# Substitutions in a minibinder against a DNA ligase BRCT domain

The target was the BRCT domain of DNA ligase from Wolbachia pipientis subsp. Culex pipiens.

Target sequence: SSDSFLNNKIIVFTGKLRAMSRGEAKVRAKVLGAKISSSLSTKTDYLIAGEDPGSKYKKAMELGVEILDEEQWNRLC

Starting minibinder sequence: MDPELKKLLTRMGELKARQYGMPEYAKAFMELMEESTLEEQLEFIEDLAGYLDPKDKEQTRVVAELIELLKKLVAAQ

Structure prediction before any mutation:
Amino acid sequence: SSDSFLNNKIIVFTGKLRAMSRGEAKVRAKVLGAKISSSLSTKTDYLIAGEDPGSKYKKAMELGVEILDEEQWNRLC
Amino acid sequence: MDPELKKLLTRMGELKARQYGMPEYAKAFMELMEESTLEEQLEFIEDLAGYLDPKDKEQTRVVAELIELLKKLVAAQ
């Protein structure tokens, strides 16, 4: 709904999610009112990090972007 | 977008929205599909095939038709 935790938030996905594909996660994020970006910036609210998240994980820490793991993501869906 | 592809994707989004009890899913699904390349659509649909409602034979039929059509369109590029 428009009152969800992710409404109007900018999020980036990285790594492999165990419970769903990243495509499925993107659809659900859109339902929750989020904006999905392919790249991290200081405007990014959350990085959703699955398995083997790569360099985006370190970059998120450097930029001060909050990181959610897959378990936390699953609770928001 | 190919008219038959759009018809099938629209139906697929509606079926998944019904399965999940999430009417907003259909619109979000189509928005993502319209932003995607044919190859990305095929990957999404092939992955979605692992999450079909076993009681909904229409989902099974629509997914099969989508995969067949998407493979033809990708090959024709």
């Amino acid at each position: 709904s428009s009152d969800s935790f992710l409404n109007n938030k900018i999020i980036v996905f990285t790594g492999k999610l165990r419970a769903m594909s990243r495509g499925e996660a993107k659809v659900r994020a859109k339902v929750l009112g989020a904006k999905i970006s392919s790249s991290l910036s200081t405007k990014t609210d959350y990085l959703i990090a699955g398995e083997d998240p790569g360099s985006k994980y370190k970059k998120a820490m450097e930029l001060g972007v909050e990181i959610l793991d897959e378990e936390q993501w699953n609770r928001l869906c | 977008m190919d008219p038959e592809l759009k018809k099938l994707l629209t139906r697929m989004g509606e079926l998944k929205a019904r399965q999940y009890g999430m009417p907003e899913y259909a619109k979000a699904f189509m928005e993502l599909m319209e932003e995607s390349t044919l190859e990305e659509q095929l990957e999404f649909i092939e992955d979605l095939a692992g999450y079909l409602d076993p009681k909904d034979k229409e989902q099974t039929r629509v997914v099969a038709e989508l995969i067949e059509l998407l493979k033809k369109l990708v090959a024709a590029q």

All structures described here, and every gain, loss or lack of change, were computed rather than measured.

## Helix 2 and the residues preceding it

The first step, E24D in binder helix 2, left predicted binding about the same and was not kept. The glutamate had rested against target V31, which the shorter aspartate only grazed, suggesting that this contact contributed little.

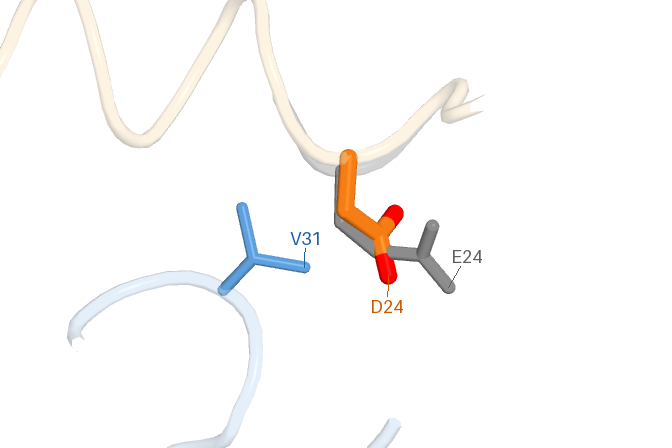
Binder E24D beside target V31, with the old side chain in gray, the new one in orange and the target in blue. Only one of the repeated predictions is pictured each time, with dashes for its possible hydrogen bonds; the discussion ignores those that don't recur across predictions.

P3K, in helix 1, also made no appreciable difference and was set aside. Neither proline nor lysine stayed in contact with the target.

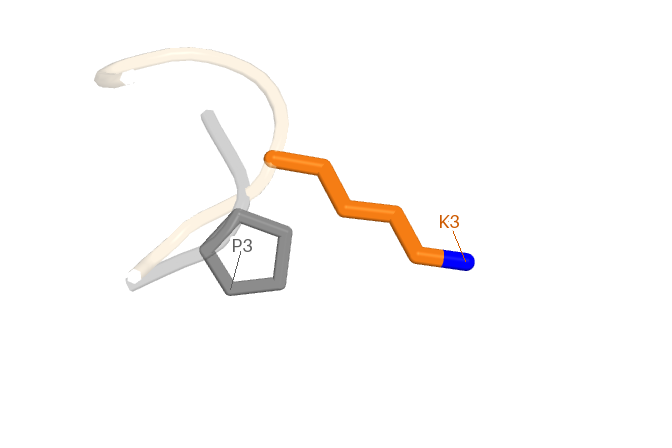
Binder P3K, with no target residue near enough to draw.

With A28Y in helix 2, the modelled interface held level. Alanine had skimmed target V27, K30 and V31, whereas the larger tyrosine lay against K30 and V31, and binder Y20 settled onto target E24. The added contact brought no evident benefit, so alanine stayed.

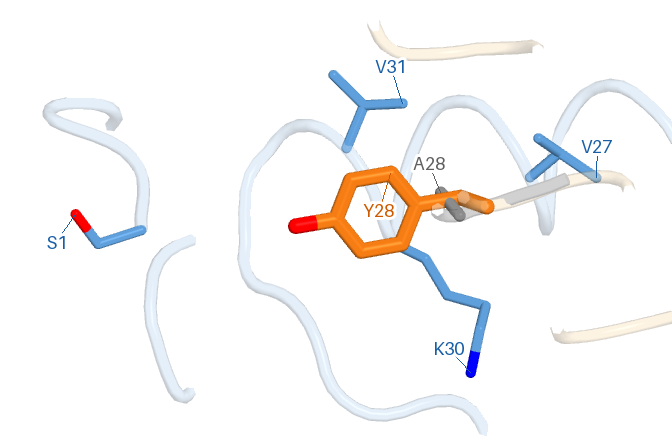
Binder A28Y with target S1, V27, K30 and V31.

M22E, in the loop before helix 2, was neutral for predicted binding. Methionine's nonpolar contact with target V31 gave way to a salt bridge with target R28, while binder Y20 and A28 gained packing against target E24 and V31, respectively. The exchange appeared roughly even and was not adopted.

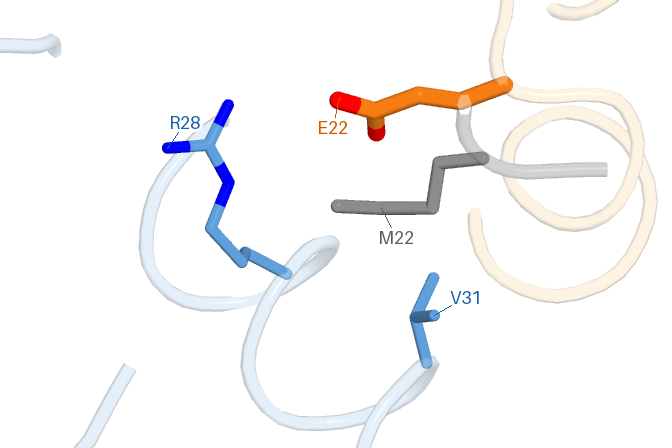
Binder M22E with target R28 and V31.

Shortening a helix 2 side chain through E31D had little effect. Both acids only brushed target K30, so there was probably little to lose. The starting design remained the current lead.

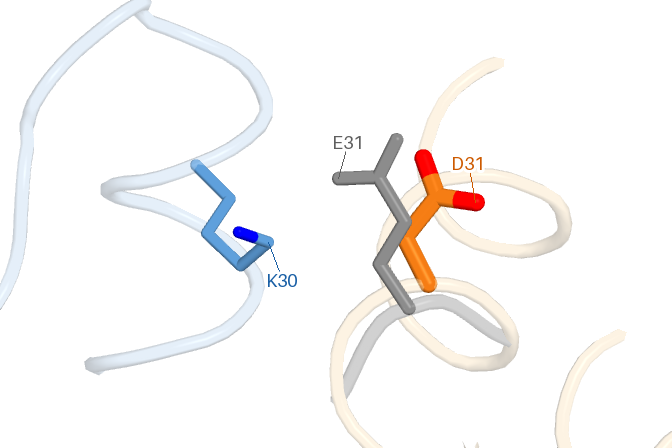
Binder E31D near target K30.

## Helices 1 and 3 and the target loop

R11E, in helix 1, improved the modelled interface and became part of the current lead. Neither residue had a lasting target contact, but binder Y51 gained a hydrogen bond to target K16. The charge reversal may have acted indirectly; the local contacts did not explain it.

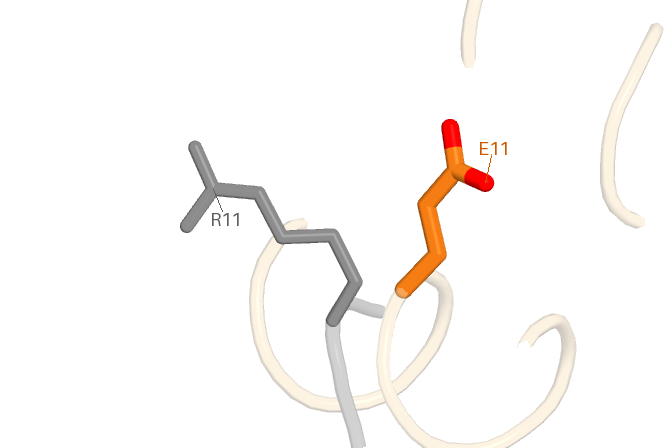
Binder R11E, with no target residue within drawing range.

Predicted binding hardly moved with Y51H in helix 3, and tyrosine was retained. It had hydrogen-bonded to target K16 and the backbone of target L17 while lying across target A19, M20 and S21. Histidine kept only the M20 and S21 contacts, suggesting that a smaller aromatic ring could serve without those hydrogen bonds.

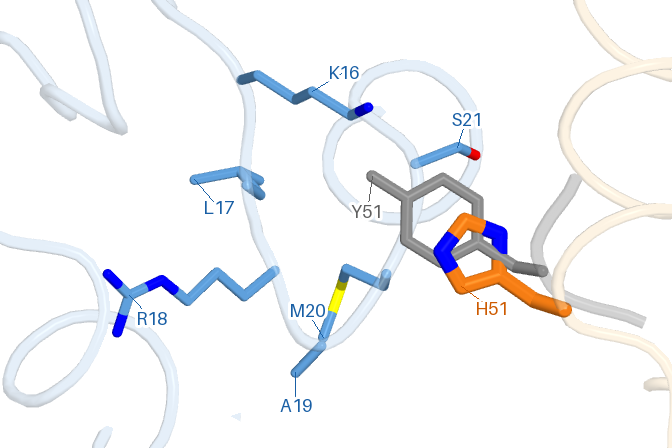
Binder Y51H with the target stretch from K16 to S21.

D47N, a turn earlier in helix 3, was likewise neutral and was dropped. Aspartate had leaned on target S21, whereas asparagine made only glancing contact with target S21 and R22. Binder Y51 gained packing against target L17. The negative charge seemed dispensable in this design.

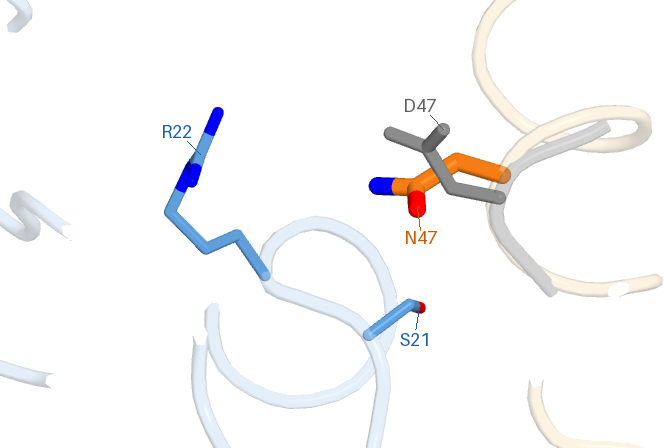
Binder D47N beside target S21 and R22.

## Helix 2 and the start of helix 3

Predicted binding was stronger after Y25F in helix 2, which was carried forward. Tyrosine had sat against target V27 and R28, and phenylalanine instead met target E24 and V27. Binder K16 gained packing against target E24, as did binder Y20 against target M20 and E24. Removing the hydroxyl, which is costly to bury without a partner, may have let the ring and its neighbours fit more closely.

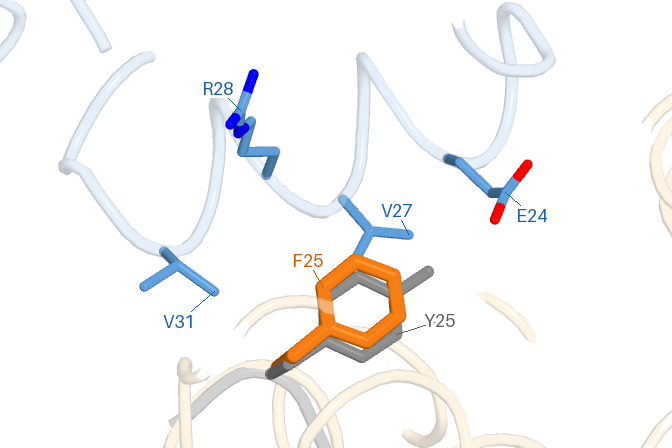
Binder Y25F with target E24, V27, R28 and V31.

The next step paired M33I in helix 2 with E39K in helix 3, and the modelled interface improved. Both joined the current lead. Neither position consistently touched the target before or after, although binder L32 gained contact with target K26 and V27. A shift in helix packing was plausible, but neither substitution could be credited alone.

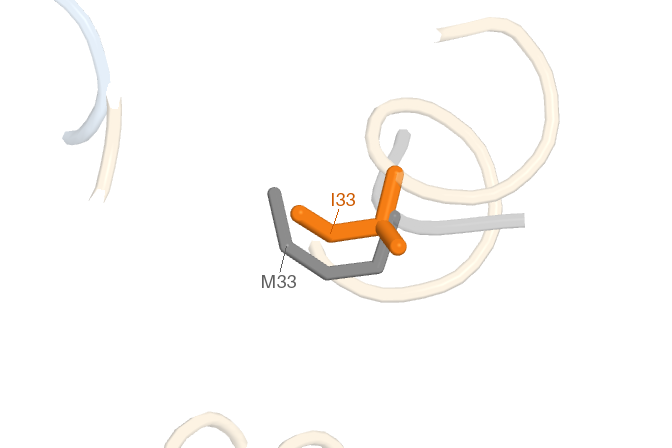
Binder M33I, with no target residue close enough to show.

## The binder face around target S21 and E24

Y51E, in helix 3, made predicted binding much weaker and was rejected. Tyrosine had covered target L17, A19, M20 and S21 and hydrogen-bonded to the L17 backbone. Glutamate held only S21, through packing and a backbone hydrogen bond, and brought its negative charge near target E24. Binder K16 lost its packing and salt bridge with that residue, and binder Y20 left target M20. Gains elsewhere, including a salt bridge from binder E35 to target K30, did not compensate. Lost ring contact and charge repulsion probably both contributed.

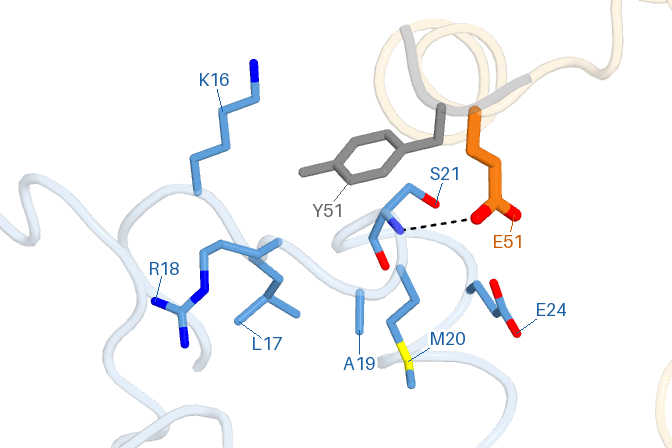
Binder Y51E with target K16 through S21 and E24.

The modelled interface deteriorated with L48E, also in helix 3, so leucine stayed. Its packing against target E24 was replaced by a hydrogen bond to target S21. Again binder K16 parted from target E24 and binder Y20 from target M20. New salt bridges, from binder E35 to target K30 and binder D47 to target R22, were not enough. An acid was probably a poor replacement for a nonpolar group lying against a glutamate.

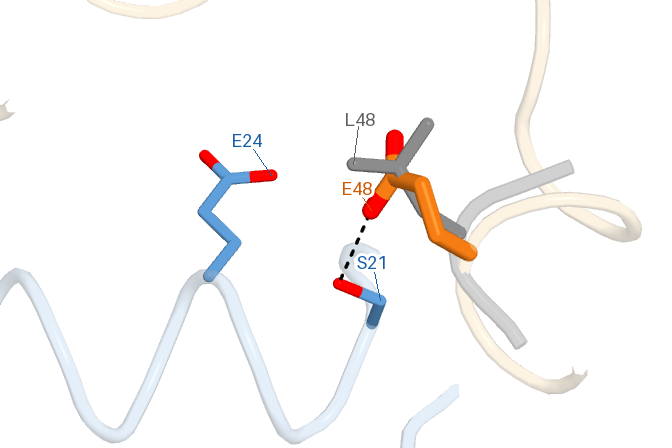
Binder L48E beside target S21 and E24.

Combining E24F in helix 2 with D47Y in helix 3 gave weaker predicted binding, and neither was kept. Phenylalanine met target V31, as glutamate had, while tyrosine pressed on target S21, which aspartate only grazed in the current lead. These contacts did not explain the loss or reveal which substitution caused it.

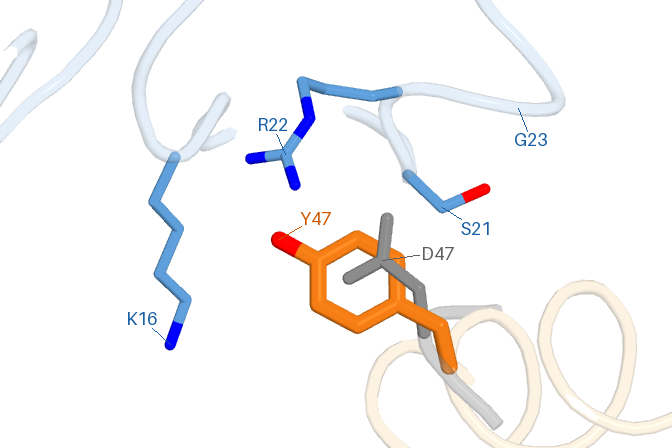
Binder D47Y with target K16, S21, R22 and G23.

When E24F was paired with Y51V, the modelled interface deteriorated sharply, and the pair was discarded. Phenylalanine scarcely reached target V31. Valine retained target M20 and S21 but lost tyrosine's contacts with target L17 and A19, including the backbone hydrogen bond. Binder Y20, F25 and L32 also lost their respective contacts with target M20, E24 and V27. A need for a ring at binder position 51 would fit the histidine and glutamate results too, although valine was never tested alone.

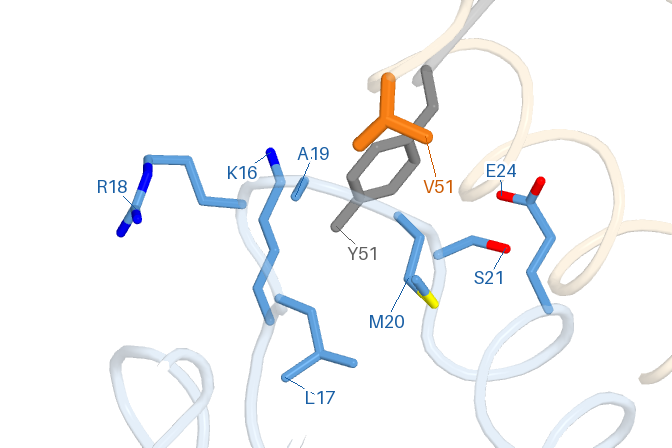
Binder Y51V with target K16 through S21 and E24.

I45M, in helix 3, strengthened predicted binding and entered the current lead. Neither side chain engaged the target steadily. Binder E35 gained a salt bridge to target K30, while binder A28 and E31 lost their contacts with that lysine, including E31's salt bridge. Binder F44 also gained packing against target E24, and binder D47 against target S21. The flexible, unbranched methionine may have adjusted how the helices sat together.

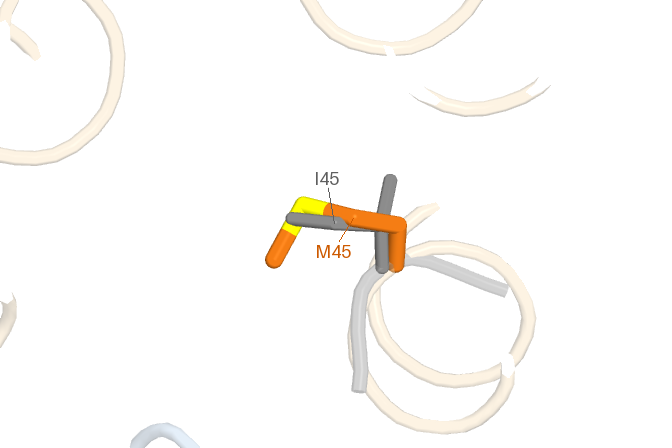
Binder I45M, with no target residue near enough to appear.

With Y20R in helix 1, predicted binding was weaker, and the current lead stood. Tyrosine had lain against target M20 and E24 and hydrogen-bonded to the latter. Arginine formed a salt bridge with target E24 but approached the similarly charged target R28. Binder F44 and L48 lost contact with target E24, and binder L32 exchanged target V27 for K26. Repulsion and lost packing apparently outweighed the new charge pair.

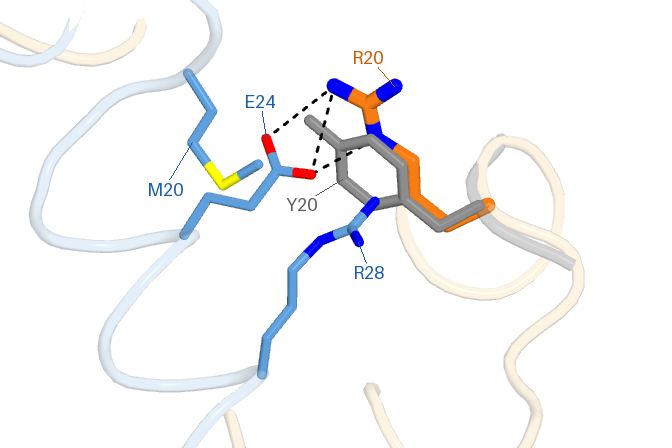
Binder Y20R with target M20, E24 and R28.

L48Y, in helix 3, caused a large deterioration in the modelled interface and was rejected. Tyrosine kept leucine's contact with target E24 and also reached target S21. However, binder K16 lost its packing against target E24, and binder Y20 against target M20 and E24. The bulkier ring may have crowded these neighbours out.

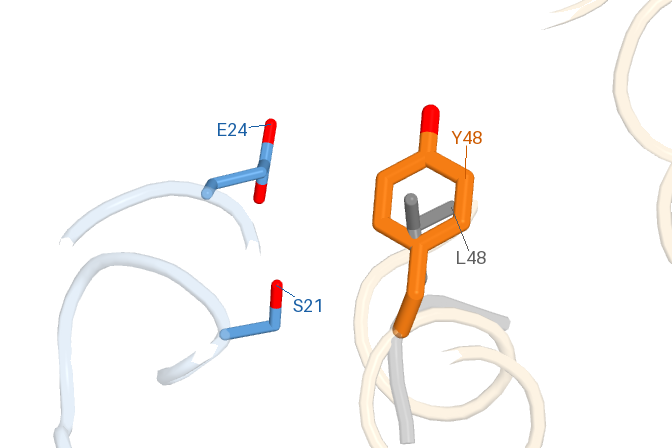
Binder L48Y beside target S21 and E24.

## The loop after helix 3

K55N left predicted binding essentially unchanged and was not retained. Neither lysine nor asparagine at this loop position made a persistent target contact.

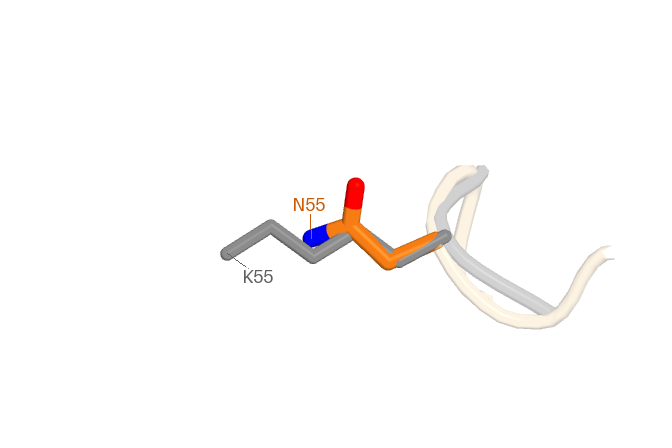
Binder K55N, with no target residue close enough to draw.

## The whole interface

The best design carried R11E, Y25F, M33I, E39K and I45M. Its predicted binding was much stronger than that of the starting design, and its interface was modelled with confidence.

Final sequence: MDPELKKLLTEMGELKARQYGMPEFAKAFMELIEESTLKEQLEFMEDLAGYLDPKDKEQTRVVAELIELLKKLVAAQ

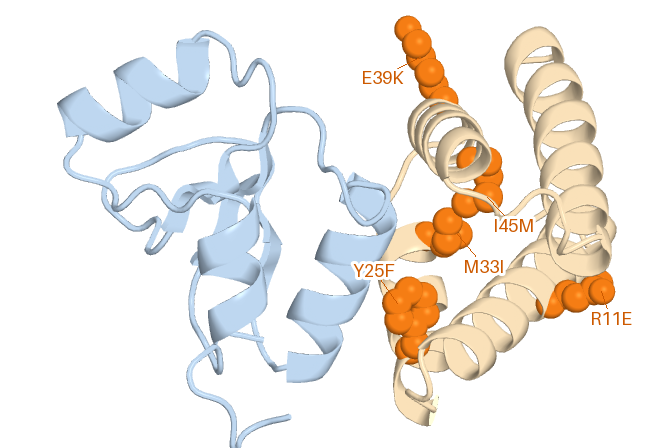
The final complex, with the target in pale blue, the binder in pale orange and side chains that differ from the start as orange spheres.

The predictions favored an aromatic ring at binder position 51, against the target loop from L17 to S21. Tyrosine covered this stretch, and histidine did about as well in an earlier lead. Around target E24, they favored tyrosine over arginine at binder position 20, and leucine over glutamate or tyrosine at position 48. Binder K16 supplied a salt bridge to target E24, while binder D47 met target S21 and the R22 backbone.

Along the target helix, phenylalanine was preferred to tyrosine at binder position 25. It joined binder F29, L32 and F44, none of which was varied, in a nonpolar patch around target V27. Binder E35 paired with target K30, and binder M22 and E24, beside target V31, tolerated the single substitutions tested. The other retained substitutions lay outside steady target contact and presumably helped indirectly.

The predictions argued against placing an acid beside target E24, a positive charge close to target R28, or a bulky ring at binder position 48. Overall, they favored preserving the packing around target M20 and E24 over gaining a hydrogen bond or salt bridge at its expense.